Q: The target is a polymerase beta nucleotidyltransferase domain-containing protein from Pseudomonadota.

Target sequence: MKLQDKELALVQKILSEIVPHCEVWAFGSRVKGNPKPFSDLDLALVDNKPIPLDTRASLAEAFSESDLPWKVDLVDWHSISPEFQKIIRASYEVIQTPASSKPSR

Starting minibinder: SRYRRDAERIYGIFKSRAYQIRSIEEALQAYRDIAALLRARPPRSPAYEPARERAEDFMEMVVDLLRALQ

A model of the two together, with the target as the first chain:
């Protein structure tokens, strides 16, 4: 995955504080391609149920307030078409697994 | 500026639409909309460049989707 180790650690810290039980997949140019300096980090929130709206807002606010040099784009797996899900499944990296009894990978 | 904020908001709308694409027709329309955004850059606005880079990356994802749907 194409970002600095300390940038990934910050992303993972924010995720673990707000959605510790959600599996999170990175996809897009930082996983598959050649990202540009301002390319997004694209994250899919993969859980059995859609993530509550207030939790999504908290995540968005935390990433927006961070010192990351690019945007973090968050999308709920349940909001993605099956066709686009196939594209993501062809090339992704797991950056968070659930801390407890939730299904993994 | 206000123009930069509007461009970034419009890009976010295009991206969320693309995640919901189910057909070649929808993918072609998304491609055309993103291409139009990439052509519409203001002169002397370096603040637009981050939004342009993000849109170019996402256009590549839409192209991948088009190939998968064909």
């Amino acid at each position: 995955m194409k970002l600095q180790d300390k940038e990934l650690a910050l992303v993972q810290k924010i995720l673990s504080e707000i959605v510790p039980h959600c599996e999170v997949w990175a996809f897009g140019s930082r996983v598959k391609g050649n990202p540009k300096p301002f390319s997004d980090l694209d994250l899919a929130l993969v859980d059995n149920k859609p993530i509550p709206l207030d939790t999504r807002a908290s995540l968005a606010e935390a990433f927006s307030e961070s010192d990351l040099p690019w945007k973090v784009d968050l999308v709920d797996w349940h909001s993605i078409s099956p066709e686009f899900q196939k594209i993501i499944r062809a090339s992704y990296e797991v950056i968070q697994t659930p801390a407890s009894s939730k299904p993994s990978r | 500026s206000r123009y930069r904020r509007d461009a970034e908001r419009i890009y976010g709308i295009f991206k969320s639409r693309a995640y919901q694409i189910r057909s070649i027709e929808e993918a072609l329309q998304a491609y055309r909309d993103i291409a139009a955004l990439l052509r519409a850059r203001p002169p002397r606005s370096p603040a637009y460049e981050p939004a342009r880079e993000r849109a170019e990356d996402f256009m590549e994802m839409v192209v991948d989707l088009l190939r998968a749907l064909q």

A: Every structure and binding effect here is a computed estimate, presumably reasonable but not measured.

Q: What does the binder mutation A18W do?

A: It scores below the starting design, which remains the reference. A18 only grazes target F84, while tryptophan packs against it, so the contacts don't explain the drop.

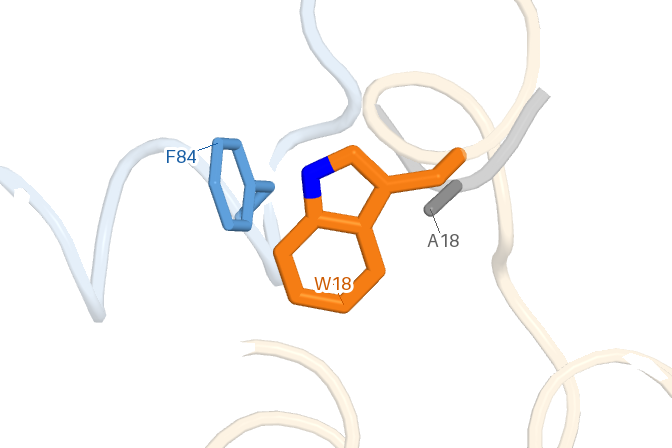
A18W beside target F84, with the old side chain gray, the new one orange and the target blue. Each close-up shows one of several predicted models, with close polar atoms joined by dashes; some don't hold up in repeat predictions, and the text doesn't count them.

Q: And A18G?

A: Predicted binding is greatly reduced, and the binder has no reliable placement. Glycine may destabilize the first helix, which alanine suits well.

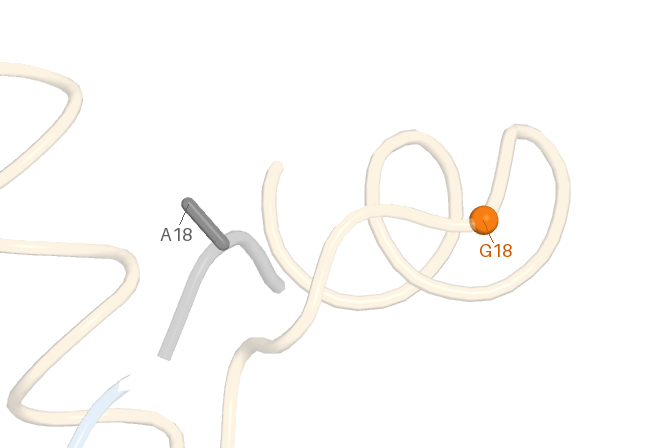
A18G, with the variant laid onto the reference pose.

Q: What about K15Q with M61L?

A: The pair is expected to hurt. K15 forms salt bridges with target D40, D42 and D73, whereas glutamine only hydrogen-bonds to D73. Residue 61 moves from target F27 and F84 to G28. The lost charge is a plausible cause, though neither mutation is isolated.

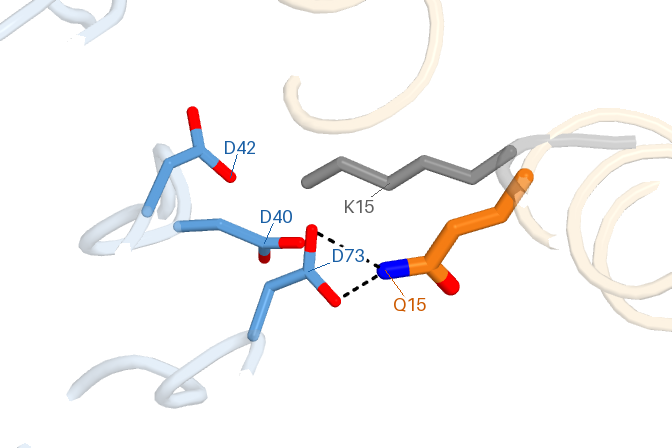
K15Q with target D40, D42 and D73.

Q: How does Y19N fare?

A: Predicted binding is reduced. Y19 rests against target F27, V75 and F84, hydrogen-bonds to D73, and makes backbone hydrogen bonds with S81. With asparagine the pose is uncertain, perhaps because a small polar group cannot cover that hydrophobic patch.

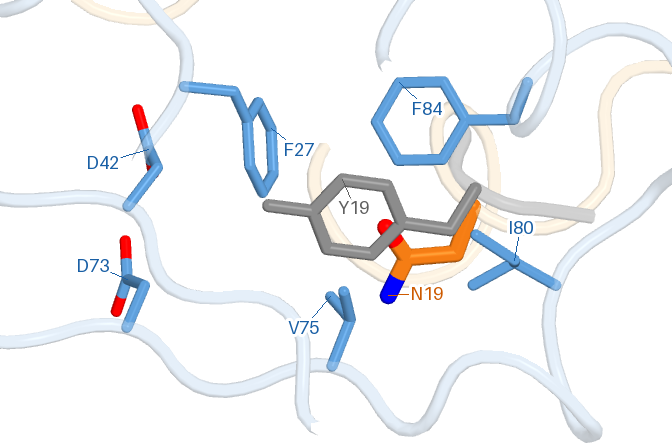
Y19N with target F27, D73, V75 and F84.

Q: And Y19L with M61N?

A: Together they are predicted to be about neutral, and neither is kept. Leucine retains target V75, F84 and S81 but loses F27 and D73. N61 leaves target F27 and F84 for G28, S29 and the K32 backbone. The binder shifts, exchanging contacts with target K36 and F38 for new ones with D40, S79 and F84, which may compensate.

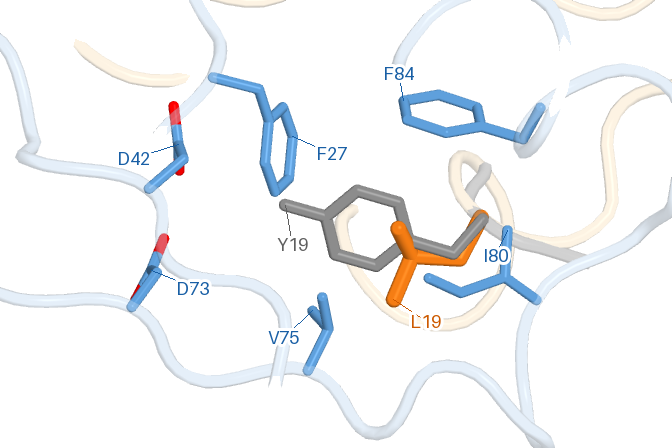
Y19L with target F27, D73, V75 and F84.

Q: What happens with D64A?

A: Predicted binding is essentially unchanged, so D64 stays. Its salt bridge to target K32 disappears and alanine just brushes target I87, suggesting that this bridge contributes little.

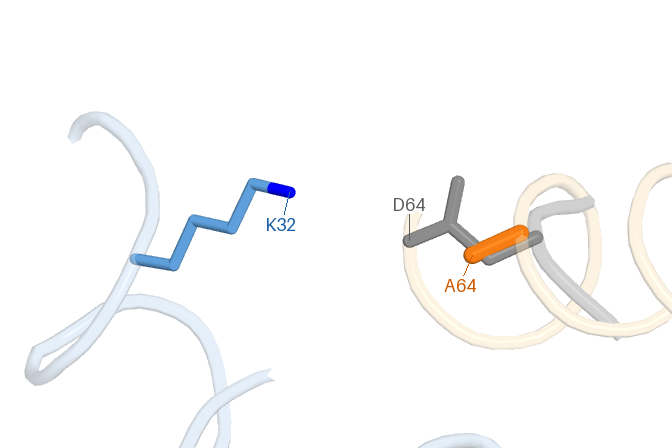
D64A beside target K32.

Q: This round combines Y19M and D57N. How does it score?

A: Far below the reference, with no dependable pose. The mutations remove the tyrosine ring and alter a hydrogen-bond partner of target S29, and their effects cannot be separated.

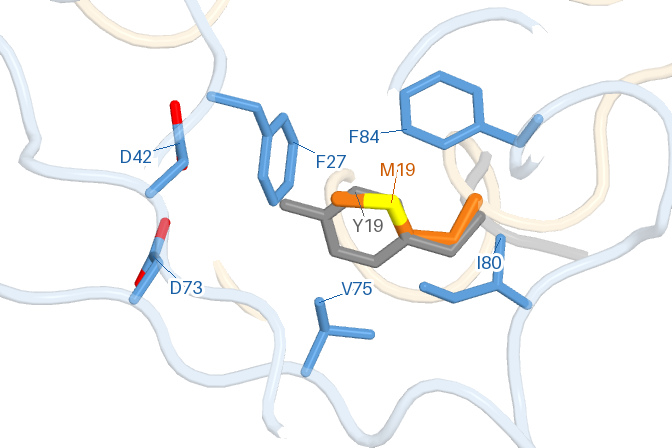
Y19M with target F27, V75 and F84.

Q: What about E60Y?

A: It scores about level and is not adopted. E60 hardly reaches target K36, and tyrosine finds no lasting partner, so the position seems peripheral.

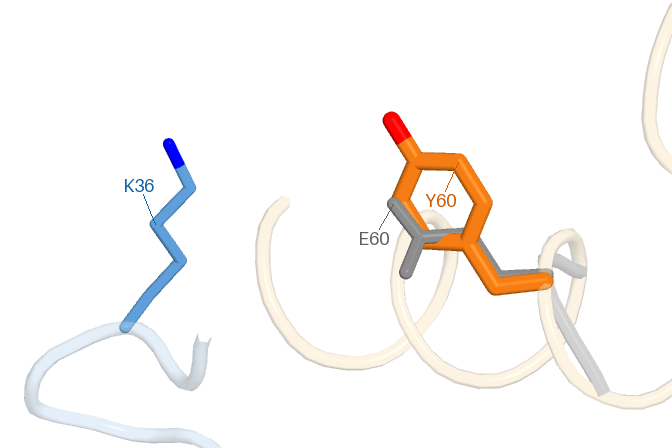
E60Y near target K36.

Q: And K15Y with Y19L?

A: They are predicted to be strongly deleterious, leaving the placement unresolved. Leucine is tolerated alongside M61N, so suspicion falls on losing K15's salt bridges, although the differing partners prevent a clean comparison.

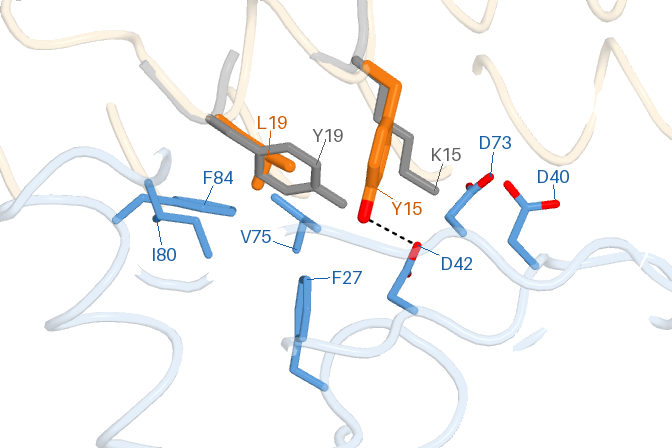
K15Y and Y19L with target D40, D42, D73 and F84.

Q: How about Y19M with D57W?

A: Predicted binding is sharply reduced, again without a trustworthy pose. Both methionine variants fare poorly, but both also replace D57, so either position could be responsible.

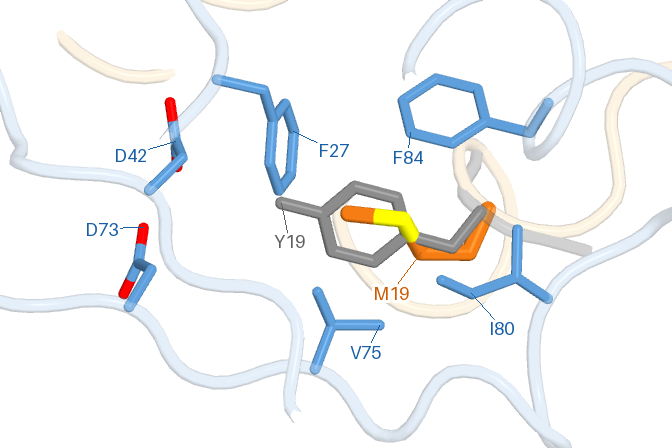
Y19M with target F27, D73, V75 and F84.

Q: What do R54D and D57E do together?

A: They score below the reference. R54 forms a salt bridge with target D40 and touches K71, whereas D54 puts a negative charge beside D40. E57 keeps the bond to target S29 and adds others to S39 and the K36 backbone, while binder E53 loses its bond to target F38. Repulsion plausibly outweighs the additions.

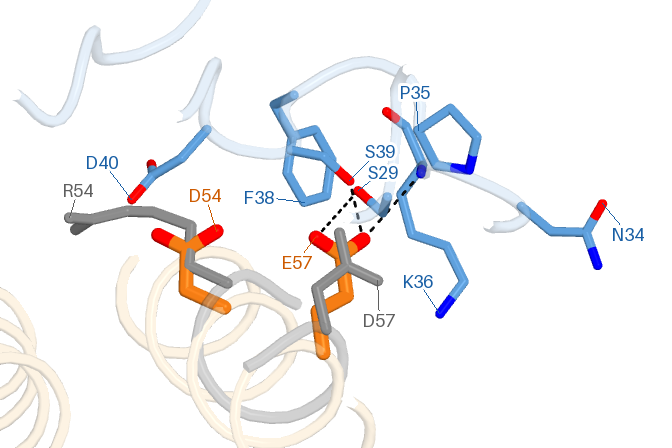
R54D and D57E with target S29, K36, S39 and D40.

Q: And L65E?

A: Predicted binding is greatly improved, and this becomes the reference. In the third helix, L65 lies against target F84 and I87. Glutamate keeps I87 and forms a salt bridge with target K32. Binder Y11, Q20 and I21 gain contacts with target D40, S79 and F84 respectively, while binder P50 and E53 leave the target's K36 and F38 region. The same exchange occurs with the neutral Y19L and M61N pair, so it probably isn't the whole explanation.

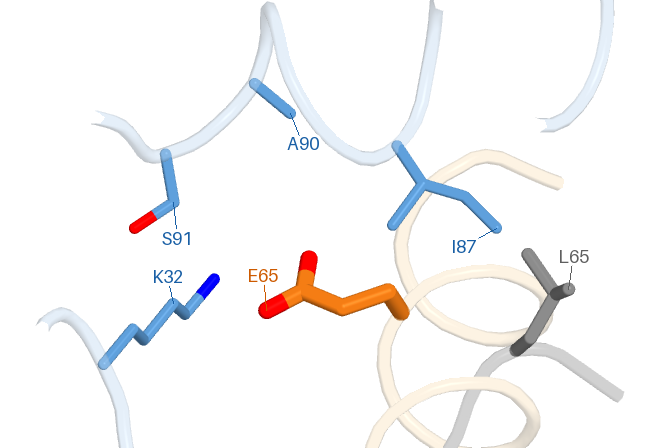
L65E with target K32 and I87, the old binder laid onto the new pose.

Q: On that background, what does R22K do?

A: It is predicted to be roughly neutral, and arginine stays. Both side chains at this loop position touch target E83, but lysine lacks the salt bridge, which appears dispensable.

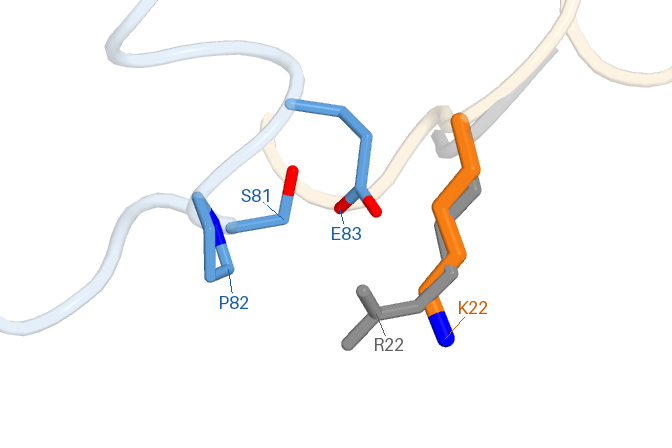
R22K with target S81, P82 and E83.

Q: What about L28R with P50A?

A: The pair is expected to help, and both join the reference. Neither position holds a steady target contact before or after, and binder M61 loses target G28, so the contacts leave the gain unexplained.

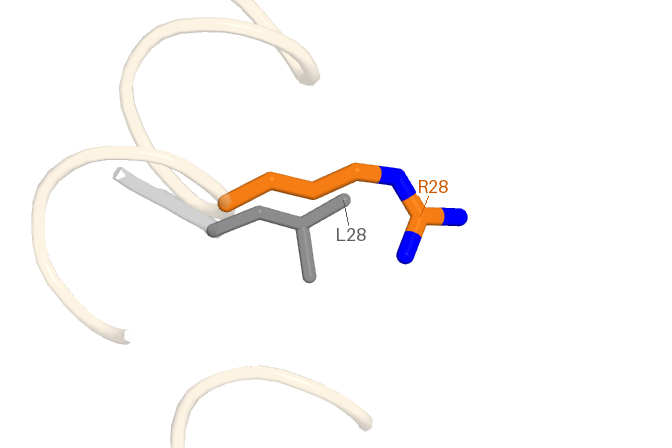
L28R, with no target residue close enough to draw.

Q: How do Y19E and E53K fare?

A: They score far below the reference. E19 touches target V75 and I80 but loses F27, F84 and D73. K53, at a previously uninvolved position, brings positive charge near target K36. Binder Y11 and R54 pick up target D73, but binder K15 loses target D42 and binder I21 loses target F84. Poorer packing and repulsion may both contribute.

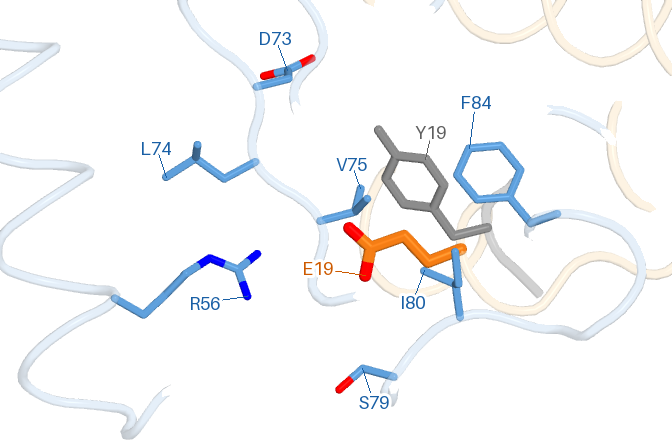
Y19E with target D73, V75, I80 and F84.

Q: And Y19R alone?

A: It is expected to hurt badly. Arginine forms a salt bridge with target D73 and keeps V75 and S81, but gives up F27 and F84. Binder I21 and V62 also lose target F84. An added charge pair apparently cannot replace that hydrophobic cluster.

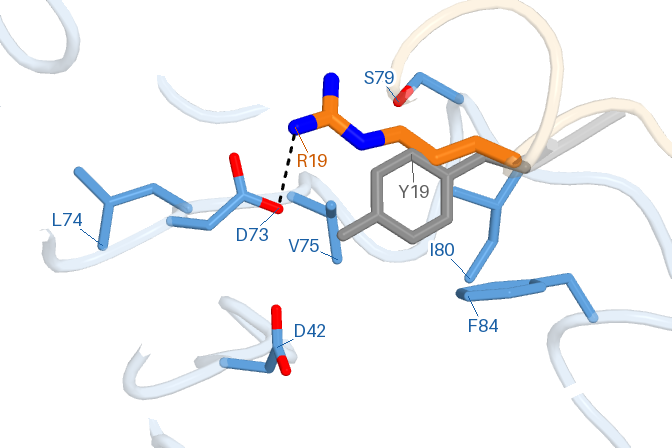
Y19R with target D73, V75, I80 and F84.

Q: What happens with K15L and R54E?

A: Predicted binding is severely reduced, and no convincing pose emerges. Both original residues form salt bridges to the target's aspartate cluster, so removing one charge and reversing the other probably spoils that match.

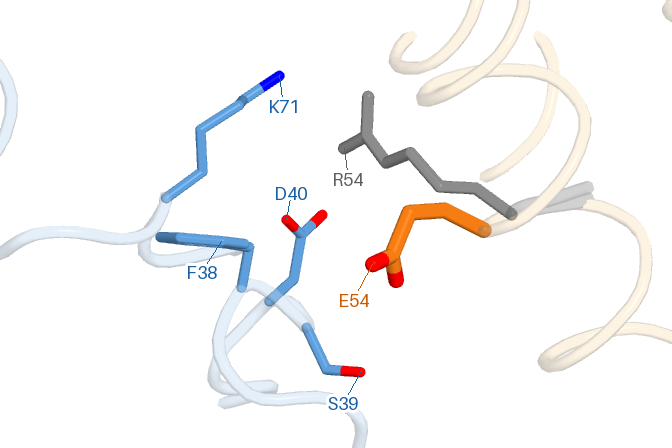
R54E with target F38, S39, D40 and K71.

Q: This round pairs I21V with E65S. What is the result?

A: It is predicted to be beneficial, and both mutations are kept. V21, in the loop, retains the backbone bond to target S81 but loses F84. S65 still touches target I87 but gives up K32, and binder M61 regains target G28. The contacts don't clearly explain the gain, but they suggest that the K32 bridge is not essential.

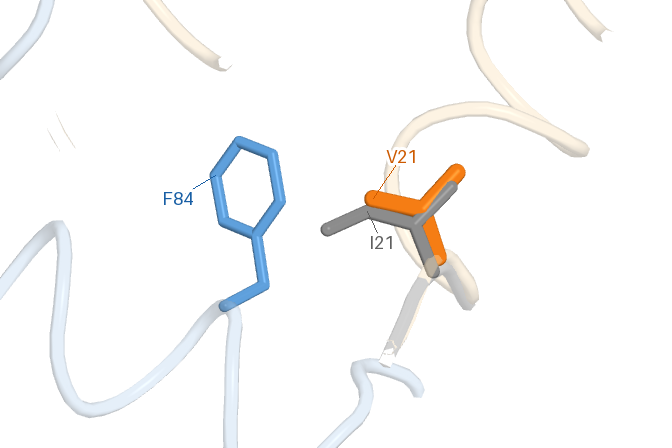
I21V beside target F84.

Q: Which design comes out best overall?

A: The one carrying I21V, L28R, P50A and L65S. It scores far above the start, with a confidently predicted interface.

Its sequence: SRYRRDAERIYGIFKSRAYQVRSIEEARQAYRDIAALLRARPPRSPAYEAARERAEDFMEMVVDSLRALQ

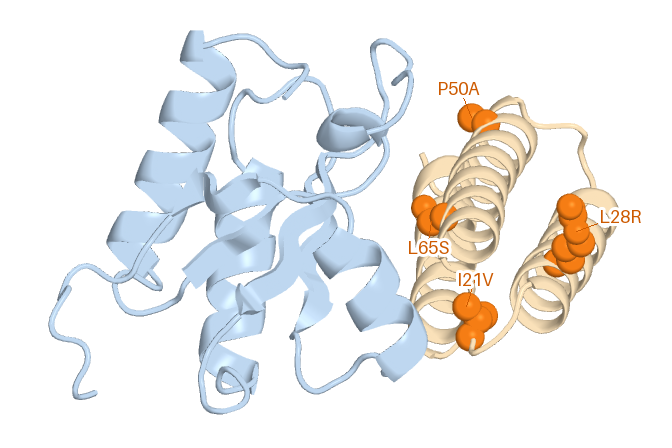
The final complex, with the target pale blue, the binder pale orange and the side chains that differ from the start as orange spheres.

Q: What does this target want from a binder?

A: The predictions favor positive side chains facing its acidic cluster: binder K15 against target D40, D42 and D73, and binder R54 against D40. They also favor tyrosine at binder position 19, covering target F27, V75 and F84 while hydrogen-bonding to D73. Leucine there is tolerated in one combination only.

Around these anchors, binder residues 19 to 21 hydrogen-bond to target S79 and S81, and binder D57 pairs with target K36. Hydrophobic binder residues F58 and V62 cover target F84, and binder L66 and L69 meet target I87, though no mutation tests them. At binder position 65, the predictions prefer a polar residue to leucine: glutamate, or serine alongside V21. Positions 22, 60 and 64 appear more forgiving.

The predictions disfavor glycine or tryptophan at 18, charged or small polar residues at 19, and combinations that remove the positive charge at 15 or place an acid at 54.